Fitting a nanobody to a thioredoxin-dependent peroxiredoxin

How can a protein grip a surface where greasy and charged side chains lie side by side? This site on a thioredoxin-dependent peroxiredoxin from Panheteroptera mixes both across helices and loops, and a binder must cover the nonpolar atoms without leaving buried polar ones unpartnered. All structures and binding outcomes here are computational estimates, and none has been measured.

Target sequence: MSIAAFHFIGCSGRAGLLMKFILPISKEASDKLHHVTKRAPHWKATAIVNGHVTKLDMNDYKGRYVVLFFYAHNFSKVDASEINRLSDRIADFRTVHTEIVACSTDSHLSHLTWAKKSRGEGGVSGVKIPLIADPTHIIARDYGVYLPEKGHCLRAHFVIDRRGVLRHVAINDPLIGRGTDELLRIVKALQFSDQVEEPLVADWTPDP

Starting nanobody sequence: EVQLVESGGGLVQAGGSLRLSCVASGIKISRGAIAWYRQPPGNERDWVATIFVKEEYYADSVKGRFTVSRDNAKNTLYLQMNSLEPEDTATYYCWDLEREIWGQGTLVTVSS

A model of the two together, with the target as the first chain:
């Protein structure tokens, strides 16, 4: 617990100057959604990549856009549909130098099993995007998307630019799977705006 | 009708060079992401290079050997391929990401 009251740097140094009315910054405050324009929290994780267990580090993605894609849990119908669709569309994102990394609080062993299970049986066999494991819930809490009473993540995703800055955040209602077309449009728009200093209007596309 | 038409393919010896062109008609390719893909015989299409506005992206297998460029006045995408290897043998396609259209392809054969 990171209650700010525990380390009083009070100007006058007494208990009354403990600033009793300053609410402590708690661990729960770190679970709040990070604002666009701030640096994304760093992460390292065990991952399943092309059917193999490996370690991934956010820093390995510097120089590329990354979508960090949180989902609720392996073997869920909605989550499988999203991961399979993202996998099927990954070439479009990579065409614009963008990677997608999926994250849940499931273990890497659960990810490995899921990646071997056929799509007809609720699996994500053939998945072309990394599945990173957050069983300690540290990544989910750092990004403010962990639901402690449920033990899994919100349906949320974060677009992180080449320098590690958060540029876009979205959270869906748990009943609503996320669409890939708008995500790709956002990535293209952000990259266009990095190269062309102009505001982009609603429903922007690069070549009308 | 909107079209992308590739040209410049042919037979070349290993170590040689070719320049491919992709001419767009019915659309402008000046600011959107437009890419080269290649399909080796009996394999799936693989991404090669992209130009998006002024930035250029390359697959690891071609970085340092291939250069993508765009001439907005001619509405044409180019791929300069140097130091060609037999593994570069493929049909090369132009891809407009925004409109999701492919060209018809141009065959490059690199002999050893």
């Amino acid at each position: 617990m990171s209650i700010a009251a525990f380390h009083f740097i009070g100007c006058s140094g007494r208990a009354g100057l403990l600033m009793k009315f300053i609410l402590p910054i708690s661990k729960e405050a770190s679970d709040k959604l990070h604002h666009v324009t701030k640096r994304a929290p760093h992460w390292k994780a065990t991952a399943i990549v092309n059917g193999h267990v490996t370690k991934l580090d956010m820093n390995d993605y510097k120089g590329r856009y990354v979508v960090l894609f949180f989902y609720a849990h392996n073997f869920s119908k909605v989550d499988a549909s999203e991961i399979n669709r993202l996998s099927d569309r990954i070439a479009d994102f990579r065409t614009v130098h963008t990677e997608i990394v999926a994250c849940s609080t499931d273990s890497h062993l659960s990810h490995l099993t899921w990646a071997k299970k056929s799509r007809g049986e609720g699996g994500v066999s053939g998945v072309k995007i990394p599945l990173i494991a957050d069983p300690t819930h540290i990544i989910a809490r750092d990004y403010g998307v962990y639901l402690p009473e449920k033990g899994h993540c919100l349906r949320a995703h974060f677009v992180i630019d080449r320098r590690g800055v958060l540029r876009h955040v979205a959270i869906n209602d748990p009943l609503i799977g996320r669409g890939t077309d708008e995500l790709l449009r956002i990535v293209k728009a952000l990259q266009f705006s990095d190269q062309v200093e102009e505001p982009l209007v609603a429903d922007w596309t690069p070549d009308p | 009708e909107v079209q992308l038409v590739e040209s410049g393919g042919g037979l070349v010896q290993a170590g040689g060079s070719l320049r491919l062109s992709c001419v767009a008609s019915g659309i402008k390719i000046s600011r959107g992401a437009i890419a080269w893909y290649r399909q080796p015989p009996g394999n799936e299409r693989d991404w090669v290079a992209t130009i998006f506005v002024k930035e250029e992206y390359y697959a690891d297998s071609v970085k340092g050997r291939f250069t993508v460029s765009r001439d907005n006045a001619k509405n044409t995408l180019y791929l300069q391929m140097n130091s060609l290897e037999p593994e570069d043998t493929a049909t090369y396609y132009c891809w407009d990401l925004e409109r999701e259209i492919w060209g018809q392809g141009t065959l490059v054969t690199v002999s050893s």

Numbering is sequential along each chain. Every round mutates the parent, the best design so far, and is judged against it. Residues belong to the nanobody unless marked as the target's.

Problem: R99, in CDR3, only grazes target D207 and P208. What is the binding verdict on R99L?

Solution: Unfavorable, with weaker binding predicted, so the parent stays. The variant cannot be placed reliably on the target. Such faint contacts do not explain the loss, though leucine might alter the loop's shape.

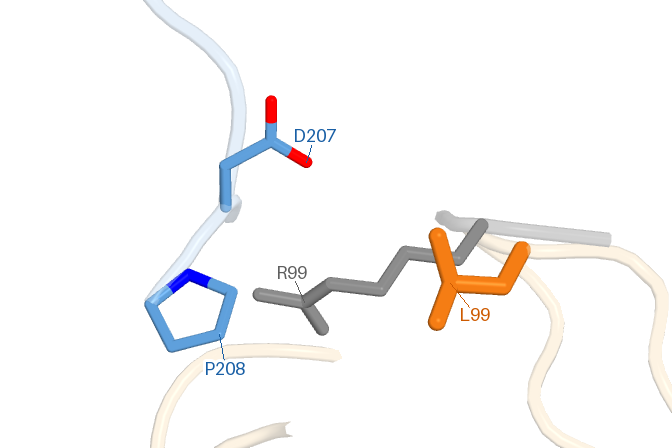
R99L near target D207 and P208, with the old side chain gray, the new one orange and target residues blue. These views use one predicted model apiece and draw its polar contacts as dashes; the text follows the consensus of the predictions, so the two can differ.

Problem: Y57, in CDR2, rests against target V96 and H97 and hydrogen-bonds to target R162 and Q191. Is Y57E deleterious to binding?

Solution: Yes, severely so in the prediction, and it is dropped. No dependable binding geometry emerges. Glutamate could in principle pair with the target's arginine, but probably cannot replace the ring's broad contact.

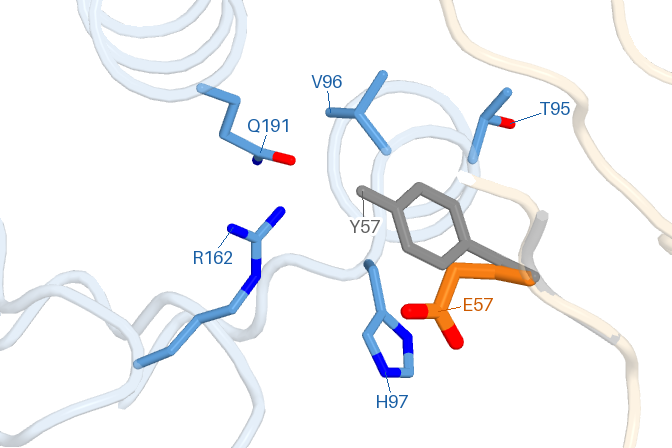
Y57E overlaid on the parent's pose, with target V96, H97, R162 and Q191.

Problem: S30, in CDR1, brushes target D207. T50, in CDR2, lies against target T95 and hydrogen-bonds to its backbone. How does a variant with S30T and T50L compare with the parent?

Solution: Its predicted affinity falls far short, and neither mutation is kept. Its placement is uncertain. Leucine adds bulk and removes a hydrogen-bonding hydroxyl, a plausible cause, but the two effects cannot be separated.

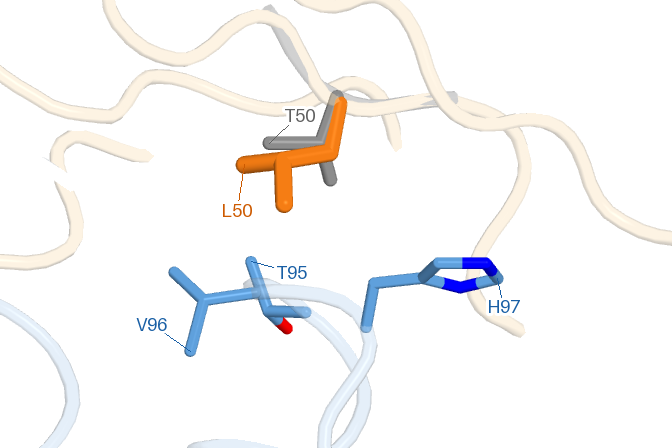
T50L overlaid on the parent's pose, with target T95, V96 and H97.

Problem: F52, in CDR2, nestles among target V96, K188, Q191 and F192, and its backbone hydrogen-bonds to target Q195. Weaker or stronger: the binder with F52L?

Solution: Much weaker, by prediction, so F52 stays. The model finds no convincing complex. Leucine is hydrophobic too, but likely lacks the flat area needed to span these neighbors.

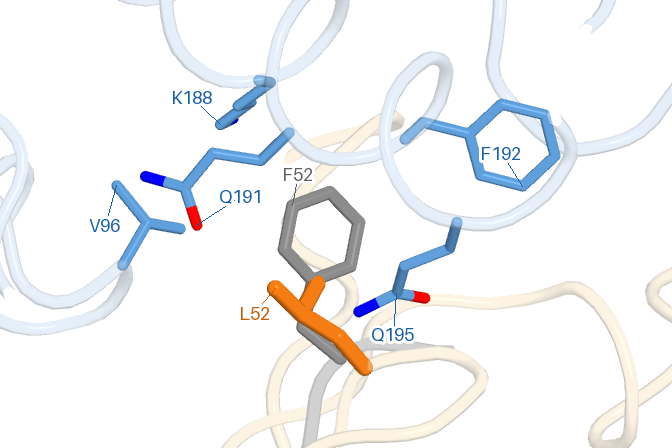
F52L among target V96, K188, Q191, F192 and Q195.

Problem: L97, in CDR3, leans on target D92. Can you order L97F without worrying about losing binding?

Solution: No, binding is expected to drop sharply, and the parent stands. The variant has no well-defined fit. A bulky, wholly nonpolar ring may be hard to accommodate beside the target's aspartate.

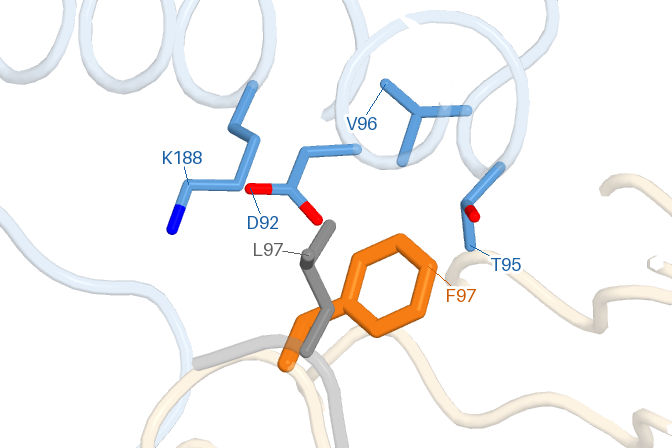
L97F overlaid on the parent's pose, with target D92, T95, V96 and K188.

Problem: F52 still sits between target V96, K188, Q191 and F192. What is the verdict on F52V?

Solution: Strongly unfavorable in the prediction, and it is discarded. Again no trustworthy arrangement appears. Valine is shorter than leucine and presumably leaves even more of the ring's space empty.

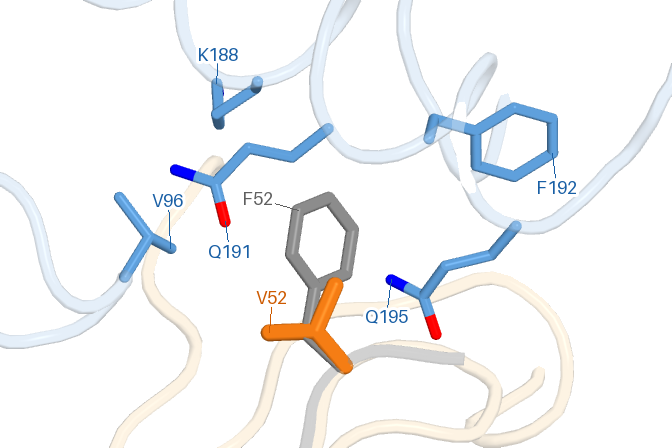
F52V overlaid on the parent's pose, with target V96, K188, Q191, F192 and Q195.

Problem: A35, in CDR1, lightly touches target T95. K54, in CDR2, lies along target Q195 and hydrogen-bonds to it through the backbone. Is combining A35Y and K54T deleterious?

Solution: Yes, predicted binding is far weaker, and both are set aside. The complex is poorly defined. Tyrosine may crowd the space around target T95, or threonine may disturb CDR2, and this round cannot tell which.

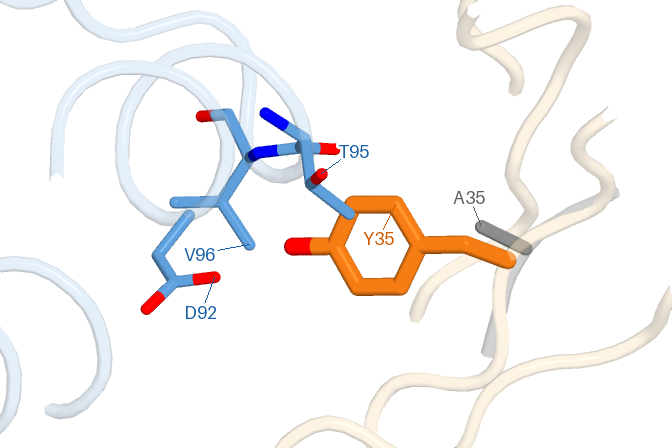
A35Y overlaid on the parent's pose, with target D92, T95 and V96.

Problem: In CDR1, I29 makes no lasting target contact and S30 just reaches target D207. How does a variant with I29L and S30N compare?

Solution: It closely matches the parent's predicted affinity and is not adopted. Neither new side chain engages the target consistently, so little seems to be gained or lost.

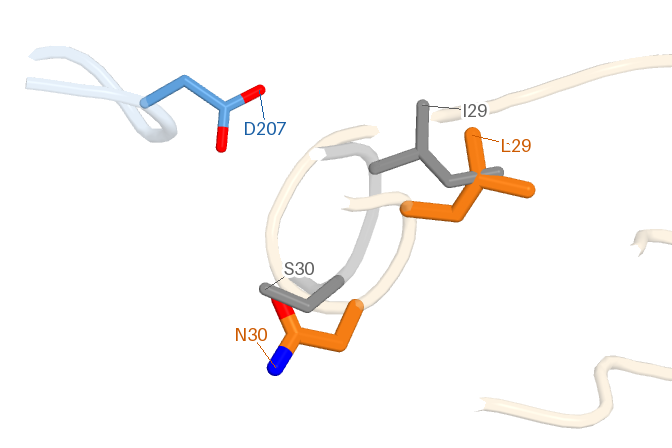
I29L and S30N, shown with target D207.

Problem: K54 meets target Q195 through close contact and a backbone hydrogen bond. Weaker or stronger: the binder with K54L alone?

Solution: Far weaker in the model, so K54 remains. No reliable docking results. Leucine retains the backbone atoms, so the cause may be a branched side chain replacing a flexible, charged one. K54T might have hurt similarly.

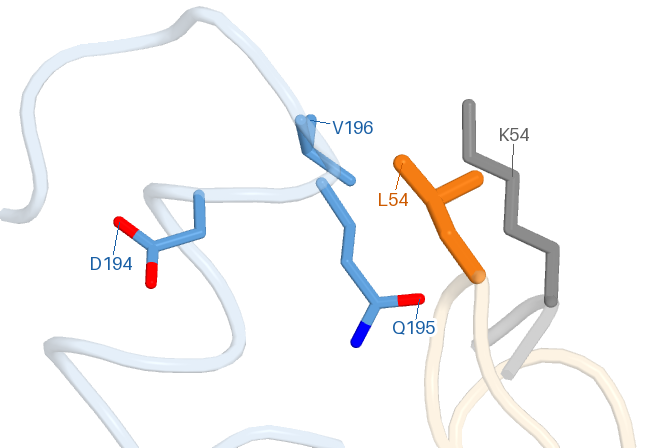
K54L overlaid on the parent's pose, with target D194, Q195 and V196.

Problem: Y57 covers target V96 and H97 and hydrogen-bonds to target R162 and Q191. E100, in CDR3, sits near the like-charged target D92. Can you order Y57W with E100K without fear of losing binding?

Solution: Yes, binding is predicted to improve, and this variant becomes the parent. W57 gives up the hydrogen bonds but lies against target V96, H97 and Q191. K100 forms a salt bridge with target D92, although it also nears the positive target R89. L97 gains contact with target T95. Either the broader ring or the charge reversal could be responsible, or both.

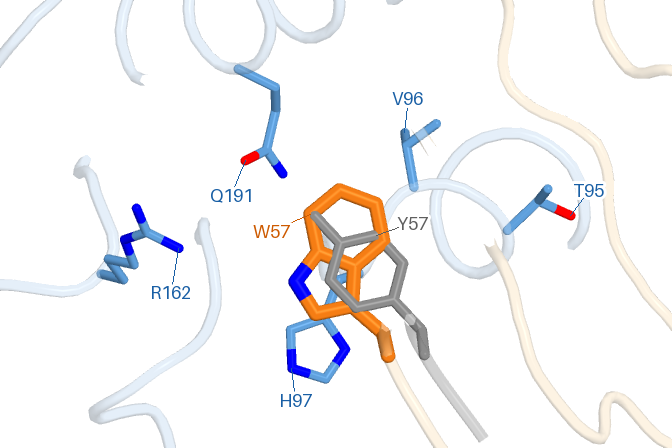
Y57W with target T95, V96, H97, R162 and Q191.

Problem: In this parent, F52 contacts target K188, Q191, F192 and P206 and keeps its backbone bond to target Q195. What is the verdict on F52T?

Solution: Unfavorable, with a large predicted loss, so F52 is retained. The binder finds no clear seat. Threonine, like leucine and valine, is probably too small to stand in for the ring.

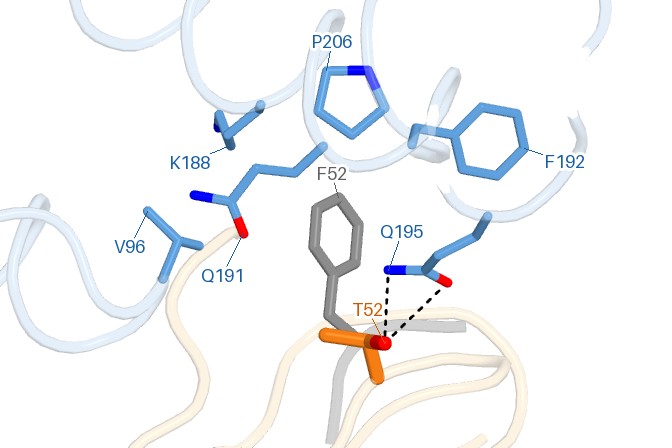
F52T among target V96, K188, Q191, F192, Q195 and P206.

Problem: R99 now forms a salt bridge with target D207. Is R99Y deleterious?

Solution: No, it is predicted to be neutral, and the parent is unchanged. Y99 has no persistent target contact, while K28 comes to rest against target D207. The salt bridge thus seems dispensable or compensated, and lost charge alone is a doubtful explanation for R99L.

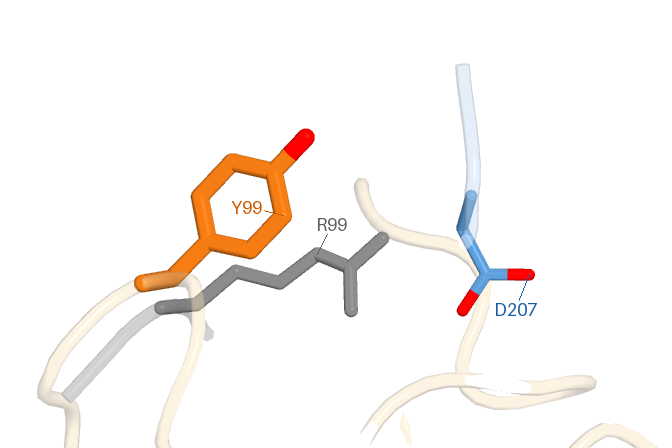
R99Y beside target D207.

Problem: W57 spreads over target V96, H97 and Q191. How does W57Q compare with the parent?

Solution: Its computed affinity falls far short, and W57 stays. The model cannot settle on a complex. Glutamine fares poorly without glutamate's charge, which suggests that the missing aromatic ring matters in both cases.

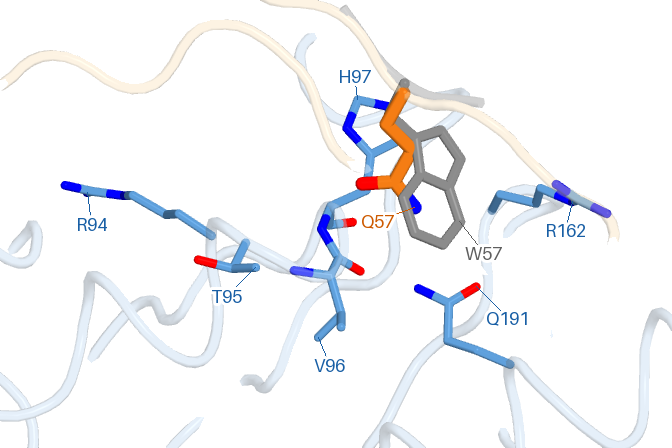
W57Q overlaid on the parent's pose, with target V96, H97, R162 and Q191.

Problem: S30 has no regular contact with the target in this parent. Weaker or stronger: the binder with S30G?

Solution: Stronger, by prediction, and S30G joins the parent. G30 makes only glancing contact with target D207, too little to explain the gain. Glycine allows unusual backbone angles and may help CDR1 settle against that target loop.

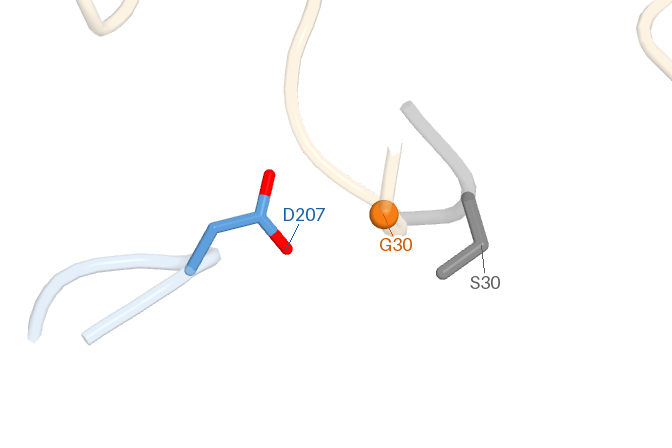
S30G near target D207.

Problem: A33, in CDR1, skims target V96. Can you order A33P without losing binding?

Solution: Yes, predicted binding holds steady, though the mutation is not carried forward. P33 fits against target V96, K188 and P206. Added contact brings no evident benefit, perhaps because proline's backbone constraint offsets it.

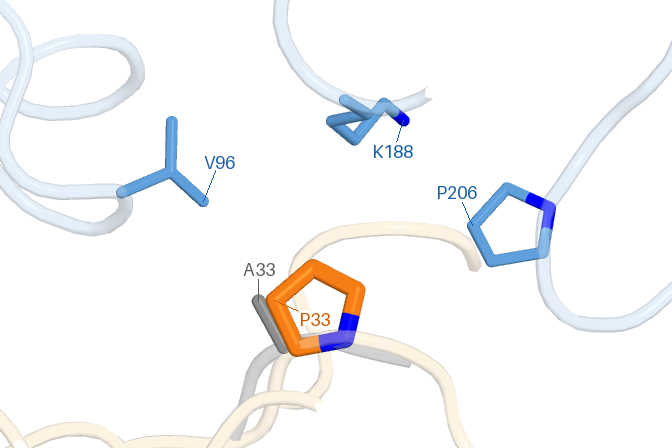
A33P with target V96, K188 and P206.

Problem: W95, in CDR3, has only slight contact with target D92 and T95. What is the verdict on W95N?

Solution: Unfavorable, with weaker binding expected, so W95 is kept. N95 loses touch with the target, although framework residue W47 gains contact with target T95. The large indole may support the binder's own loops more than it grips the target.

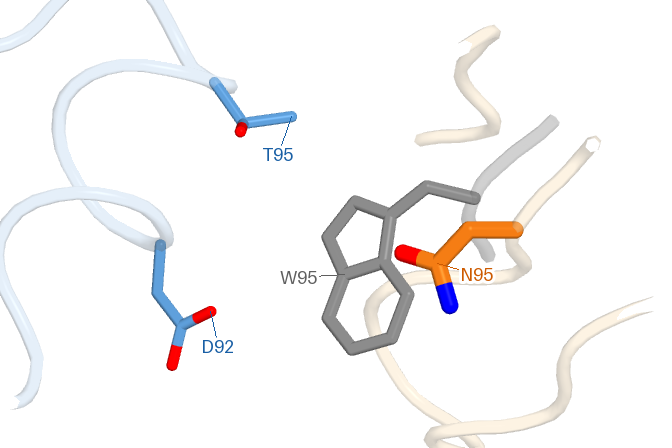
W95N near target D92 and T95.

Problem: A33 lies at the edge of target V96. E98, in CDR3, forms a salt bridge with target K188 and rests against it and target P206. Is A33P with E98D deleterious?

Solution: No, the pair is neutral in the prediction, and the parent stays. P33 again meets target V96, K188 and P206. D98 keeps the salt bridge and the contact with target P206, but approaches the negative target D207. Since A33P alone was neutral, the shorter acid appears tolerated.

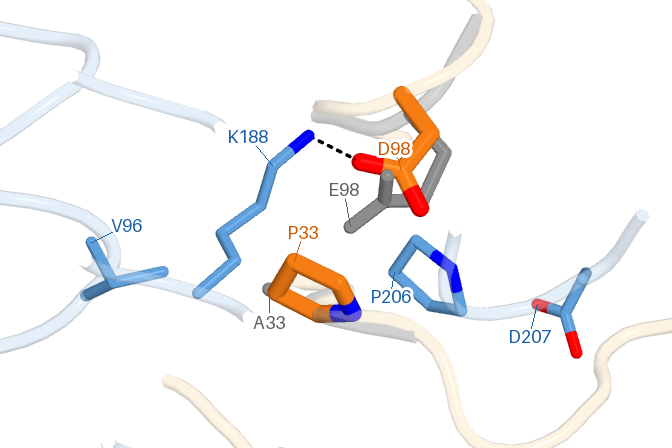
A33P and E98D with target V96, K188, P206 and D207.

Problem: L97 sits against target D92 and T95. How does L97H compare with the parent?

Solution: It outperforms the parent in predicted affinity and is kept. The binder's H97 hydrogen-bonds to the backbone of target D92 and contacts target D92, T95, V96, L184 and K188. W47 also gains contact with target T95. Histidine is smaller than phenylalanine and carries polar nitrogens, which may let it fill this spot while satisfying a backbone group.

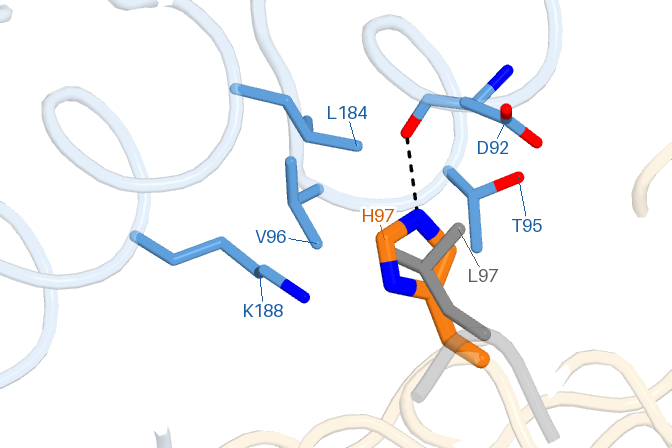
L97H among target D92, T95, V96, L184 and K188.

The best design carries S30G, Y57W, L97H and E100K. Its predicted binding is far better than the start's, and its interface is modelled with confidence.

Final sequence: EVQLVESGGGLVQAGGSLRLSCVASGIKIGRGAIAWYRQPPGNERDWVATIFVKEEWYADSVKGRFTVSRDNAKNTLYLQMNSLEPEDTATYYCWDHERKIWGQGTLVTVSS

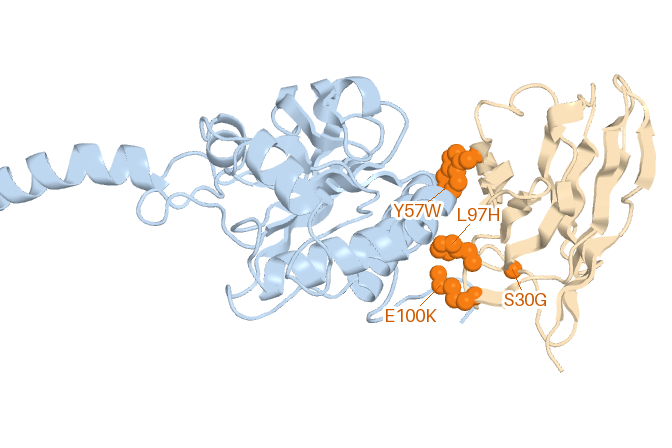
The final complex, with the target pale blue, the binder pale orange and side chains that differ from the start as orange spheres.

What does this target want? The predictions favor aromatic rings in CDR2: phenylalanine at 52 against target K188, Q191, F192 and P206, and tryptophan or tyrosine at 57 over target V96 and H97. They favor keeping K54, which joins F52 and E55 in making backbone hydrogen bonds to target Q195. In CDR3 they favor histidine at 97, and in CDR1 glycine at 30, whose backbone bonds to target D207 in the final model.

Around this core, the modelled charges pair up: R31 with target E198, E55 with target R162, an acid at 98 with target K188, and K100 with target D92. The first two pairs are never varied, and K100 is tested only alongside Y57W. Y37, W47 and T50 surround target T95.

The predictions argue against smaller, nonaromatic residues at 52 or 57, leucine at 54 or 99, phenylalanine at 97 and asparagine at 95. Added bulk at 35 or 50 is also suspect, though neither change is tested alone.